The binder covers a mostly helical surface of a YcaO domain-containing protein from Actinomycetes, where nonpolar side chains lie between an acidic patch and the tyrosine that ends the target chain. It is a helical minibinder of 92 residues, and its second helix supplies most of the initial contacts.

Target sequence: MATRKHRWPKTQDGIEDAALHILEWLAEQGVNATLRVDADRLAEDRPAWTFAASGGPLPHGIRADGATPDQCLSMALAELRTAGINVPY

Starting binder sequence: SSPRRLDDAIEAVKNGEISLDEVRAFLRRYLGLVRIGGARPEPLRELGELLALVEKKHPELSSIVSQILKTAEEVDPEAGKILEDAFERYLQ

Every structure and outcome described here is computed, not measured. Each design makes its replacements in the running best, initially the starting binder, and is compared with it. Residues belong to the binder unless identified as the target's.

Design 1. Arg28 forms salt bridges with target Glu16 and Asp17, while Arg29 rests against target Asp17 and His21. What does Arg28Ala+Arg29His do?

Result: The pair is predicted to be strongly deleterious. No reliable binding arrangement emerges, probably because two positive charges facing the acidic patch are lost.

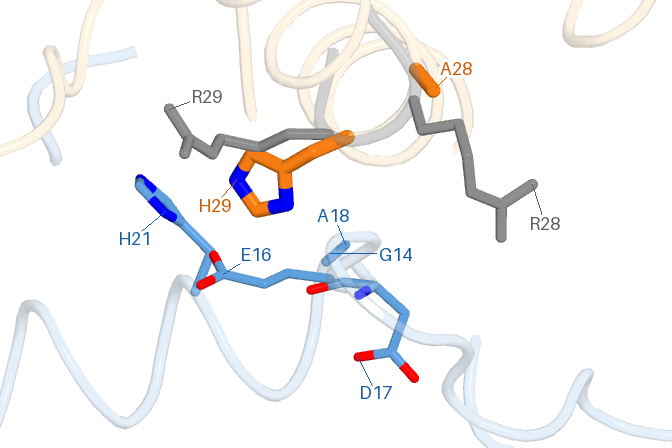
Arg28Ala+Arg29His near target Glu16, Asp17 and His21, with old side chains gray, new ones orange and target residues blue. Only one of the repeated predictions is pictured each time, with dashes for its possible hydrogen bonds; the discussion ignores those that don't recur across predictions.

Design 2. Gly32 grazes target Asp13, Gly14, Ile15 and Ala18, and Ala39 contacts target Tyr89. How does Gly32Lys+Ala39Phe fare?

Result: It is predicted to be highly deleterious, leaving the binder's placement uncertain. Lysine may not fit where glycine lets the helix approach closely, though phenylalanine could contribute.

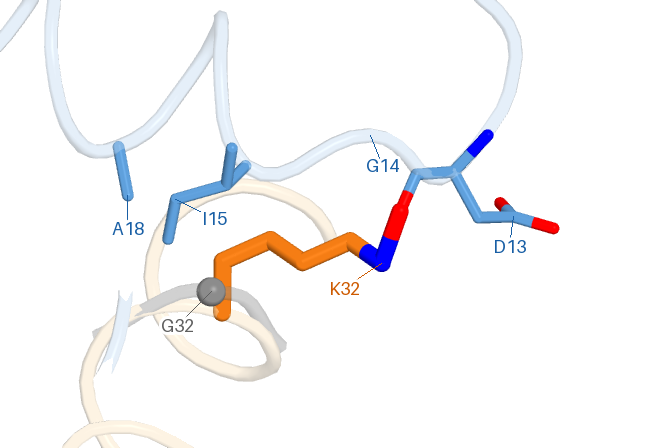
Gly32Lys beside target Asp13, Gly14, Ile15 and Ala18.

Design 3. In the loop after the second helix, the Gly38 backbone hydrogen-bonds to target Arg81, and Ala39 meets target Tyr89. What follows from Gly38Ser+Ala39Leu?

Result: This is predicted to be beneficial and becomes the running best. Both contacts persist, and Arg40 gains packing against target Arg81 and a backbone hydrogen bond with target Tyr89, although Arg28 loses its bridge to target Glu16. Leucine may cover the aromatic ring better and help seat the loop.

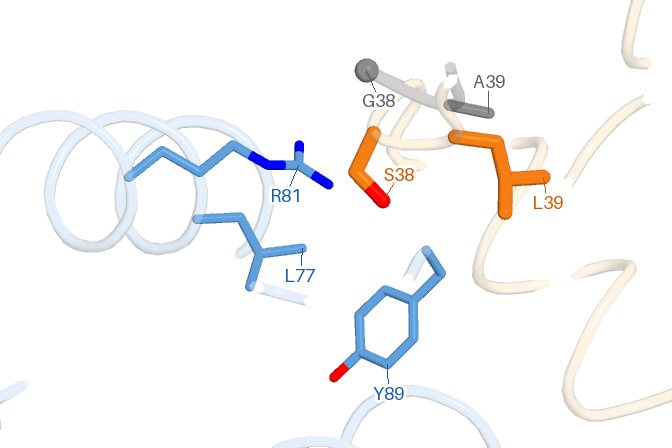
Gly38Ser+Ala39Leu with target Leu77, Arg81 and Tyr89.

Design 4. Ala25 has no consistent target partner, whereas Arg28 pairs with target Asp17. What is the effect of Ala25Glu+Arg28Ser?

Result: The effect is predicted to be deleterious. Glu25 finds no partner, Ser28 replaces the salt bridge with a hydrogen bond, and Arg35 loses its hold on target Gln12 and the Asp13 backbone. A more negative helix probably suits this acidic surface less well.

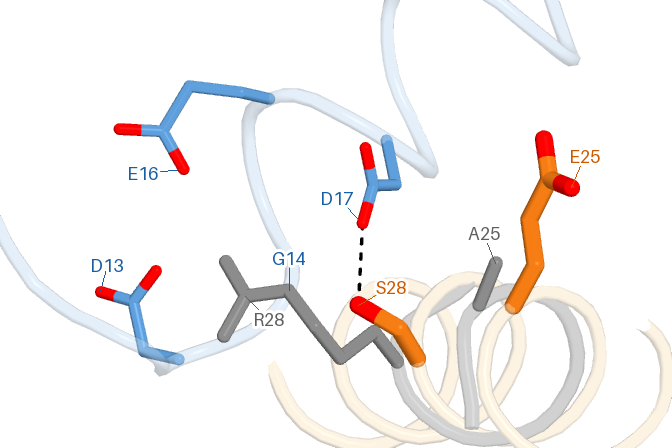
Ala25Glu+Arg28Ser with target Asp13, Glu16 and Asp17.

Design 5. Near the binder's N-terminus, Arg4 forms salt bridges with target Glu24 and Glu28, while Gly32 skims the target around Gly14. What happens with Arg4Phe+Gly32Ala?

Result: These replacements are predicted to be strongly deleterious, with no dependable complex. Lost charge pairing, crowding by even a methyl group, or both could be responsible.

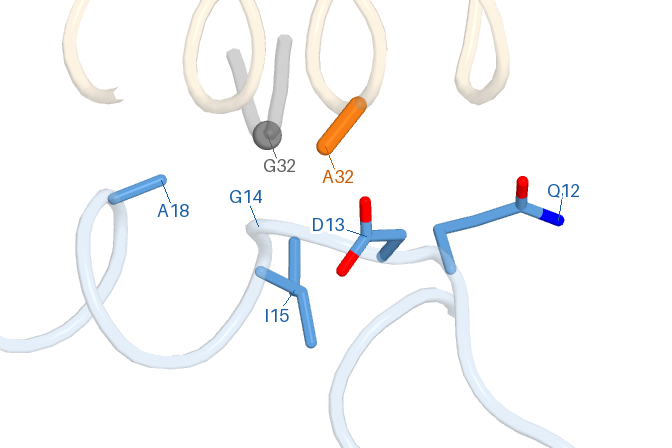
Gly32Ala among target Asp13, Gly14, Ile15 and Ala18.

Design 6. Arg4 pairs with the target glutamates, Arg35 contacts target Gln12, Ile15 and the Asp13 backbone, and Ile36 nestles against target Ile15, Leu73 and Ser74. How does Arg4Leu+Arg35Lys+Ile36Leu compare?

Result: It is predicted to be severely deleterious. Leu4 makes no steady contact, Lys35 loses target Gln12, and Leu36 packs against target Asp70 instead of Ser74. Leu33 also loses target Ile22. Altered packing and the missing Arg4 bridges apparently outweigh new Arg28 bridges to target Asp13 and Glu16.

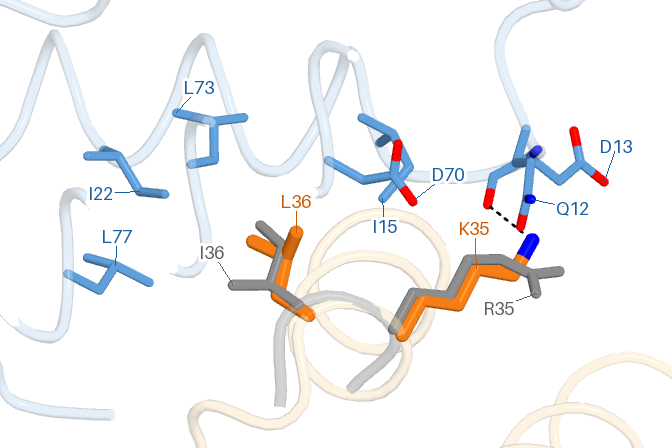
Arg35Lys+Ile36Leu near target Gln12, Ile15, Asp70 and Leu73.

Design 7. Arg29 leans on target His21, Tyr30 brushes target Tyr89, and Arg35 reaches target Gln12, Asp13 and Ile15. What comes of Arg29Lys+Tyr30Lys+Arg35Lys?

Result: The set is predicted to be strongly deleterious, and the binder cannot be placed reliably. Lysine keeps arginine's charge but lacks its broad, flat tip, which may matter here, as may the lost aromatic ring.

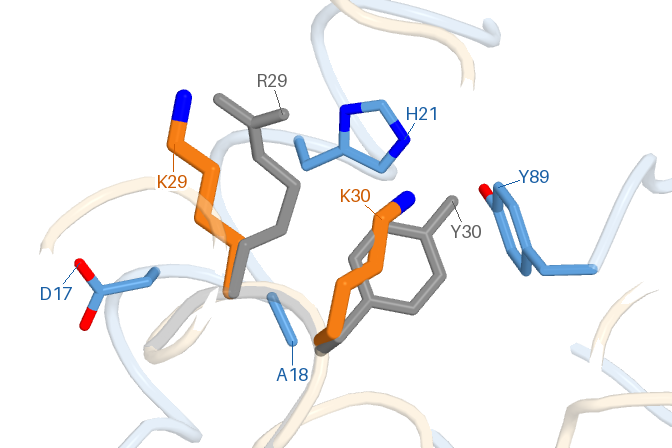
Arg29Lys+Tyr30Lys with target Asp17, His21 and Tyr89.

Design 8. With Arg4 bridging to target Glu24 and Glu28, and Gly32 close to target Gly14 and Ala18, what does Arg4Tyr+Gly32Leu do?

Result: The change is predicted to be highly deleterious, giving no convincing arrangement. Design 6 retains an arrangement without Arg4, which suggests that bulk at position 32 adds to the damage.

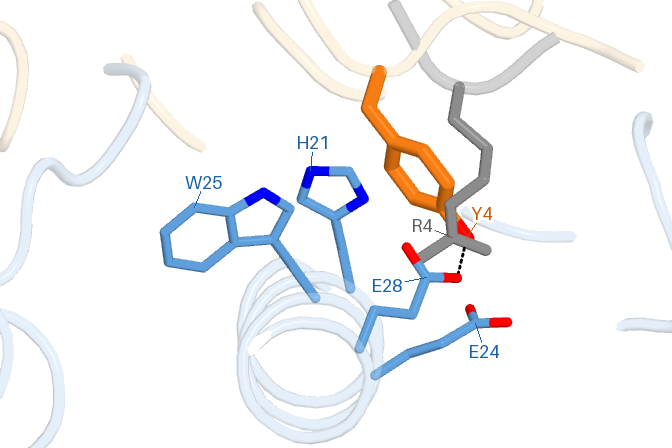
Arg4Tyr near target His21, Glu24, Trp25 and Glu28.

Design 9. Arg4 pairs with target Glu24 and Glu28, Arg28 with target Asp17, and Arg29 touches target His21. How does Arg4Glu+Arg28Gln+Arg29Lys perform?

Result: It is predicted to be strongly deleterious, with the complex unresolved. Glu4 would probably repel the target glutamates, and neutral Gln28 cannot form a salt bridge.

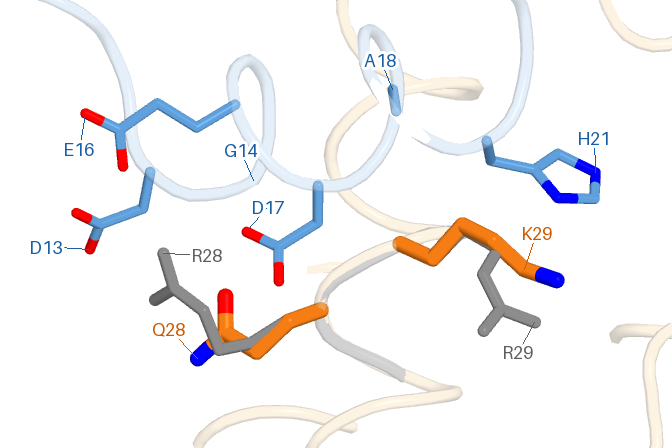
Arg28Gln+Arg29Lys with target Glu16, Asp17 and His21.

Design 10. Ala25 lacks a steady partner, Arg35 meets target Gln12, Asp13 and Ile15, and Ile36 meets target Ile15, Leu73 and Ser74. What about Ala25Ser+Arg35Leu+Ile36Val?

Result: Together they are predicted to be severely deleterious, and no trustworthy placement remains. Leucine's side chain cannot hydrogen-bond, and the shorter valine may underfill the nonpolar patch.

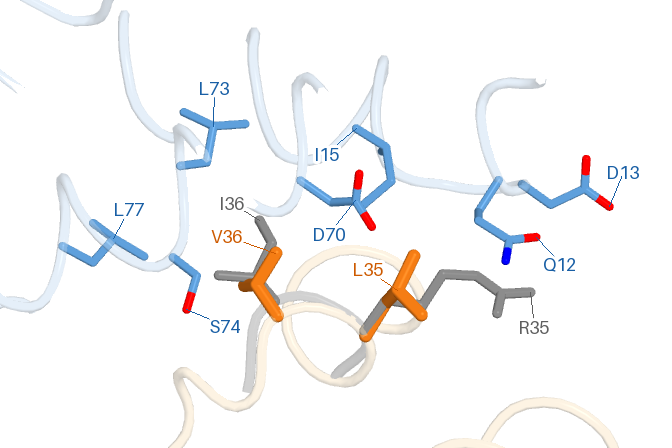
Arg35Leu+Ile36Val with target Gln12, Asp13, Ile15 and Leu73.

Design 11. Tyr30 lightly touches target Tyr89, while Arg40 bonds to that residue's backbone and lies against target Arg81. What does Tyr30Trp+Arg40Gln bring?

Result: The pair is predicted to be beneficial and is carried forward. Both new side chains pack against target Tyr89, Gln40 keeps the backbone bond and its contact with target Arg81, and Arg28 gains a bridge to target Asp13. A larger ring and relief of repulsion between arginines may both help.

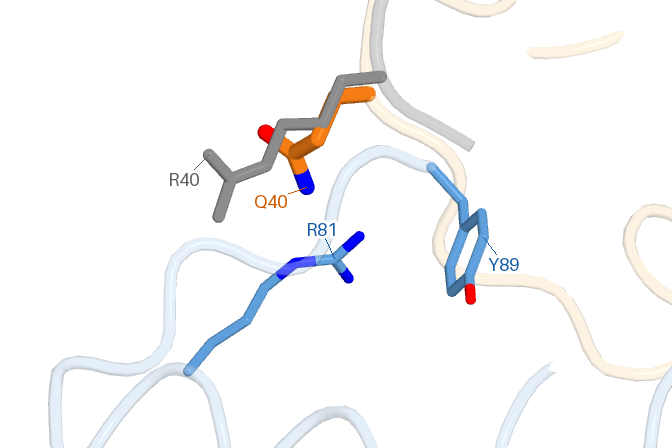
Arg40Gln beside target Arg81 and Tyr89.

Design 12. Arg28 bridges to target Asp13 and Asp17, Gly32 lies near target Gly14, and Leu33 sits against target Ala18, Ile22 and Tyr89. How does Arg28Gln+Gly32Lys+Leu33Phe fare?

Result: This combination is predicted to be strongly deleterious, without a credible complex. It probably crowds the middle of the interface while removing salt bridges.

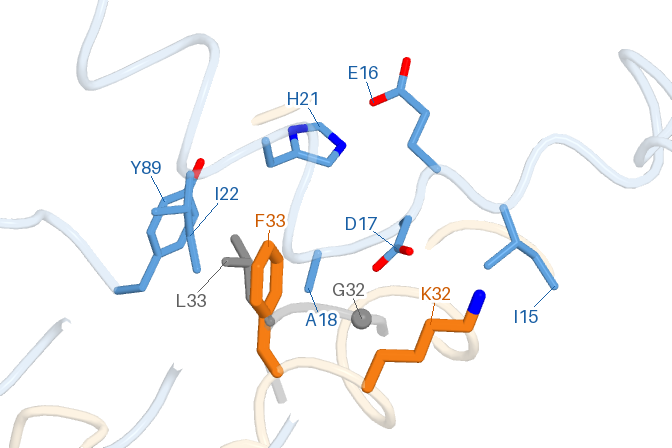
Gly32Lys+Leu33Phe near target Ile15, Ala18, Ile22 and Tyr89.

Design 13. Asp7 in the first helix has no regular target contact, and Gln67 in the fourth just reaches target Asp13. What follows from Asp7Ser+Gln67Lys?

Result: It is predicted to be neutral, so the running best stands. Ser7 stays unengaged, Lys67 bridges to target Asp13, and Arg28 to target Glu16. These added contacts do not explain the lack of gain.

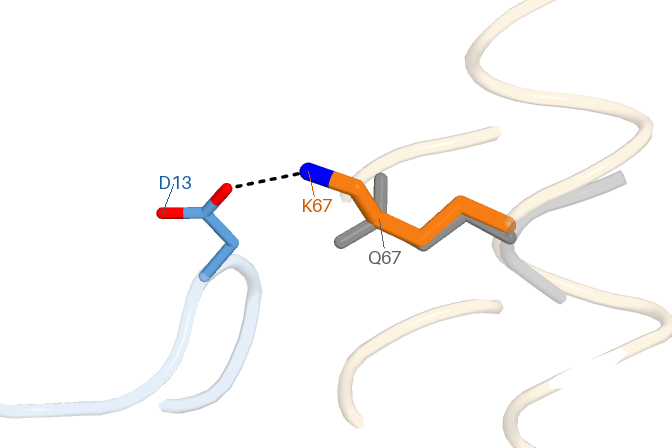
Gln67Lys beside target Asp13.

Design 14. Gly32 grazes target Ile15 and its neighbours, Leu33 contacts target Ala18, Ile22 and Tyr89, and Leu39 shares that tyrosine. What does Gly32Ile+Leu33Lys+Leu39Tyr do?

Result: The trio is predicted to be highly deleterious, leaving the binding position unclear. Likely causes include a branched side chain in a tight space and a charge among nonpolar groups.

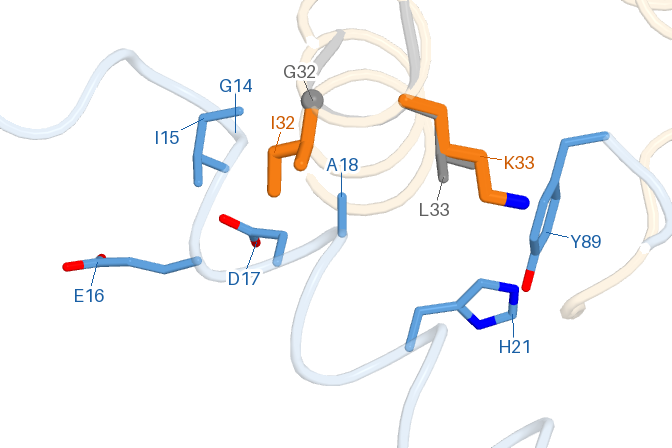
Gly32Ile+Leu33Lys with target Ile15, Ala18, His21 and Tyr89.

Design 15. Ser2 has no lasting target contact, Arg35 touches target Gln12, Asp13 and Ile15, and Gln40 touches target Arg81 and Tyr89. How does Ser2Leu+Arg35Lys+Gln40Asn compare?

Result: It is predicted to be deleterious. Leu2 finds no partner, Lys35 loses target Gln12, and Asn40 loses target Arg81 while adding a hydrogen bond to the target Tyr89 backbone. Shorter reach at positions 35 and 40 is a plausible cause.

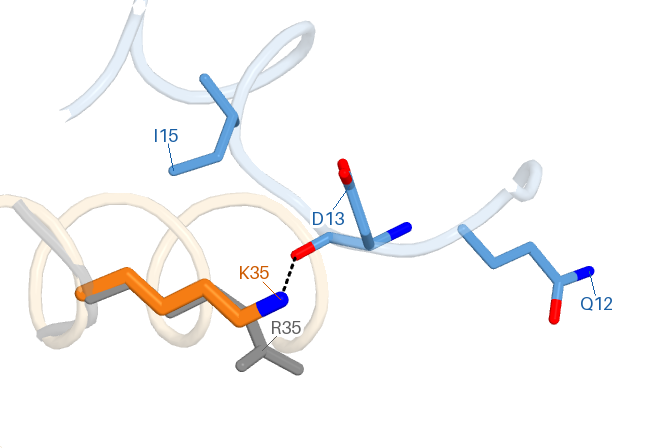
Arg35Lys beside target Gln12, Asp13 and Ile15.

Design 16. Arg35 bonds to the target Asp13 backbone, the Ser38 backbone bonds to target Arg81, and Pro43 in the third helix rests on target Tyr89. What happens with Arg35Tyr+Ser38Glu+Pro43Tyr?

Result: The replacements are predicted to be severely deleterious, with no reliable fit. Bulky rings may disturb both ends of the contact surface, though Glu38 could share responsibility.

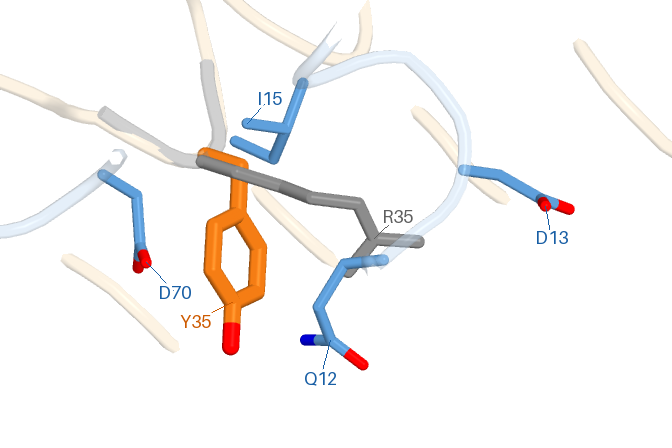
Arg35Tyr with target Gln12, Asp13, Ile15 and Asp70.

Design 17. Arg5 and Ala12 lack steady target contacts, and the Ser38 backbone bonds to target Arg81. What comes of Arg5Met+Ala12Gln+Ser38Gly?

Result: This is predicted to be beneficial and becomes the running best. Met5 packs against target Pro88, Gln12 remains unengaged, and Gly38 only brushes target Arg81 and Tyr89. The new nonpolar contact may outweigh losing the hydrogen bond and the Arg28 bridge to target Asp13, but its contribution is not isolated.

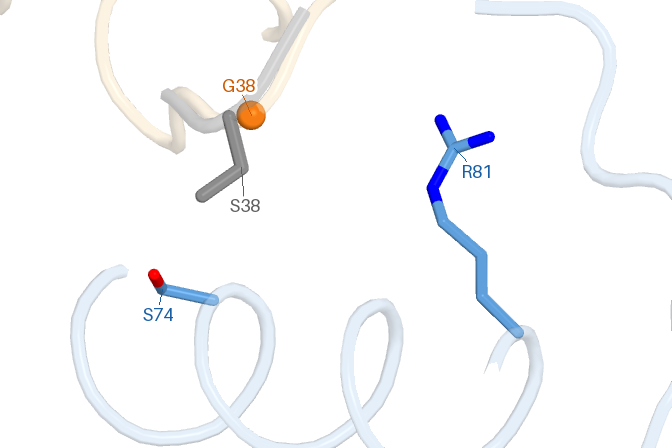
Ser38Gly near target Ser74 and Arg81.

Design 18. Leu33 contacts target Ala18, Ile22 and Tyr89, while Gly38 skims and Gln40 presses against target Arg81 and Tyr89. How does Leu33Lys+Gly38Tyr+Gln40Glu perform?

Result: It is predicted to be strongly deleterious, yielding no dependable arrangement. Burying lysine or crowding the loop may outweigh any attraction between Glu40 and target Arg81.

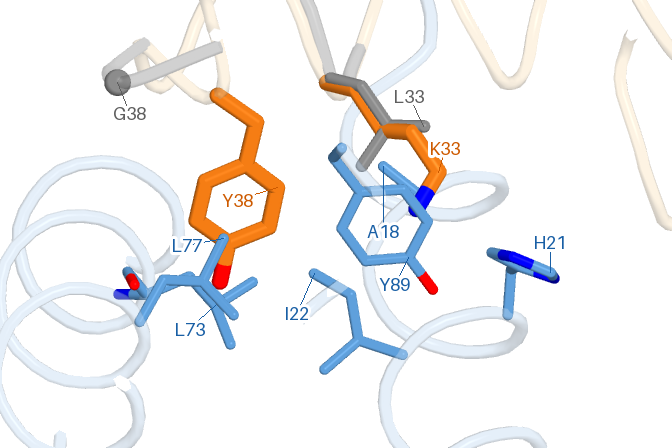
Leu33Lys+Gly38Tyr with target Ala18, Ile22, Leu77 and Tyr89.

The overall best is design 17, which has a confidently modelled interface and is predicted to be far better than the start. It carries Arg5Met+Ala12Gln+Tyr30Trp+Ala39Leu+Arg40Gln, with position 38 back to glycine.

Final binder sequence: SSPRMLDDAIEQVKNGEISLDEVRAFLRRWLGLVRIGGLQPEPLRELGELLALVEKKHPELSSIVSQILKTAEEVDPEAGKILEDAFERYLQ

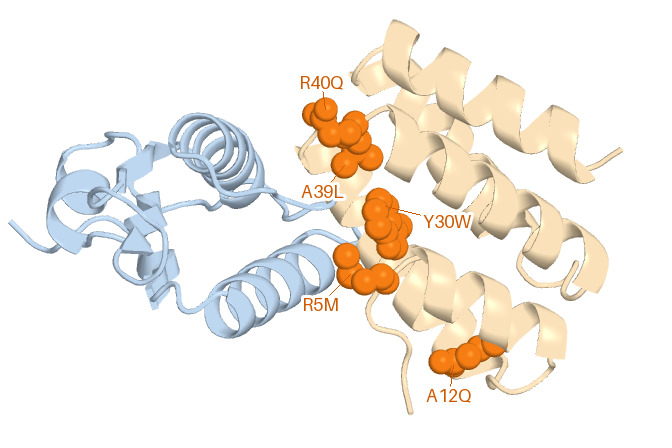
The final complex, with the target pale blue, the binder pale orange and side chains that differ from the start as orange spheres.

The predictions favor a closely seated helix with nonpolar anchors: Leu33 against target Ala18 and Ile22, Ile36 against target Ile15 and Leu73, and tiny Gly32 alongside. They also favor arginines around these anchors, with Arg4 facing target Glu28, Arg28 and Arg29 facing target Asp17 and His21, and Arg35 reaching target Gln12 and the Asp13 backbone. Target Tyr89 is best surrounded by aromatic or aliphatic groups, as in Trp30, Leu39 and Pro43, with a neutral Gln40 long enough to reach target Arg81 and a nonpolar Met5 on target Pro88.

Because every design combines replacements, these individual preferences remain inferences. The predictions argue against enlarging position 32, putting a charge at 33, swapping Arg35 even for lysine, or stripping positive charge from positions that face the target's acidic residues.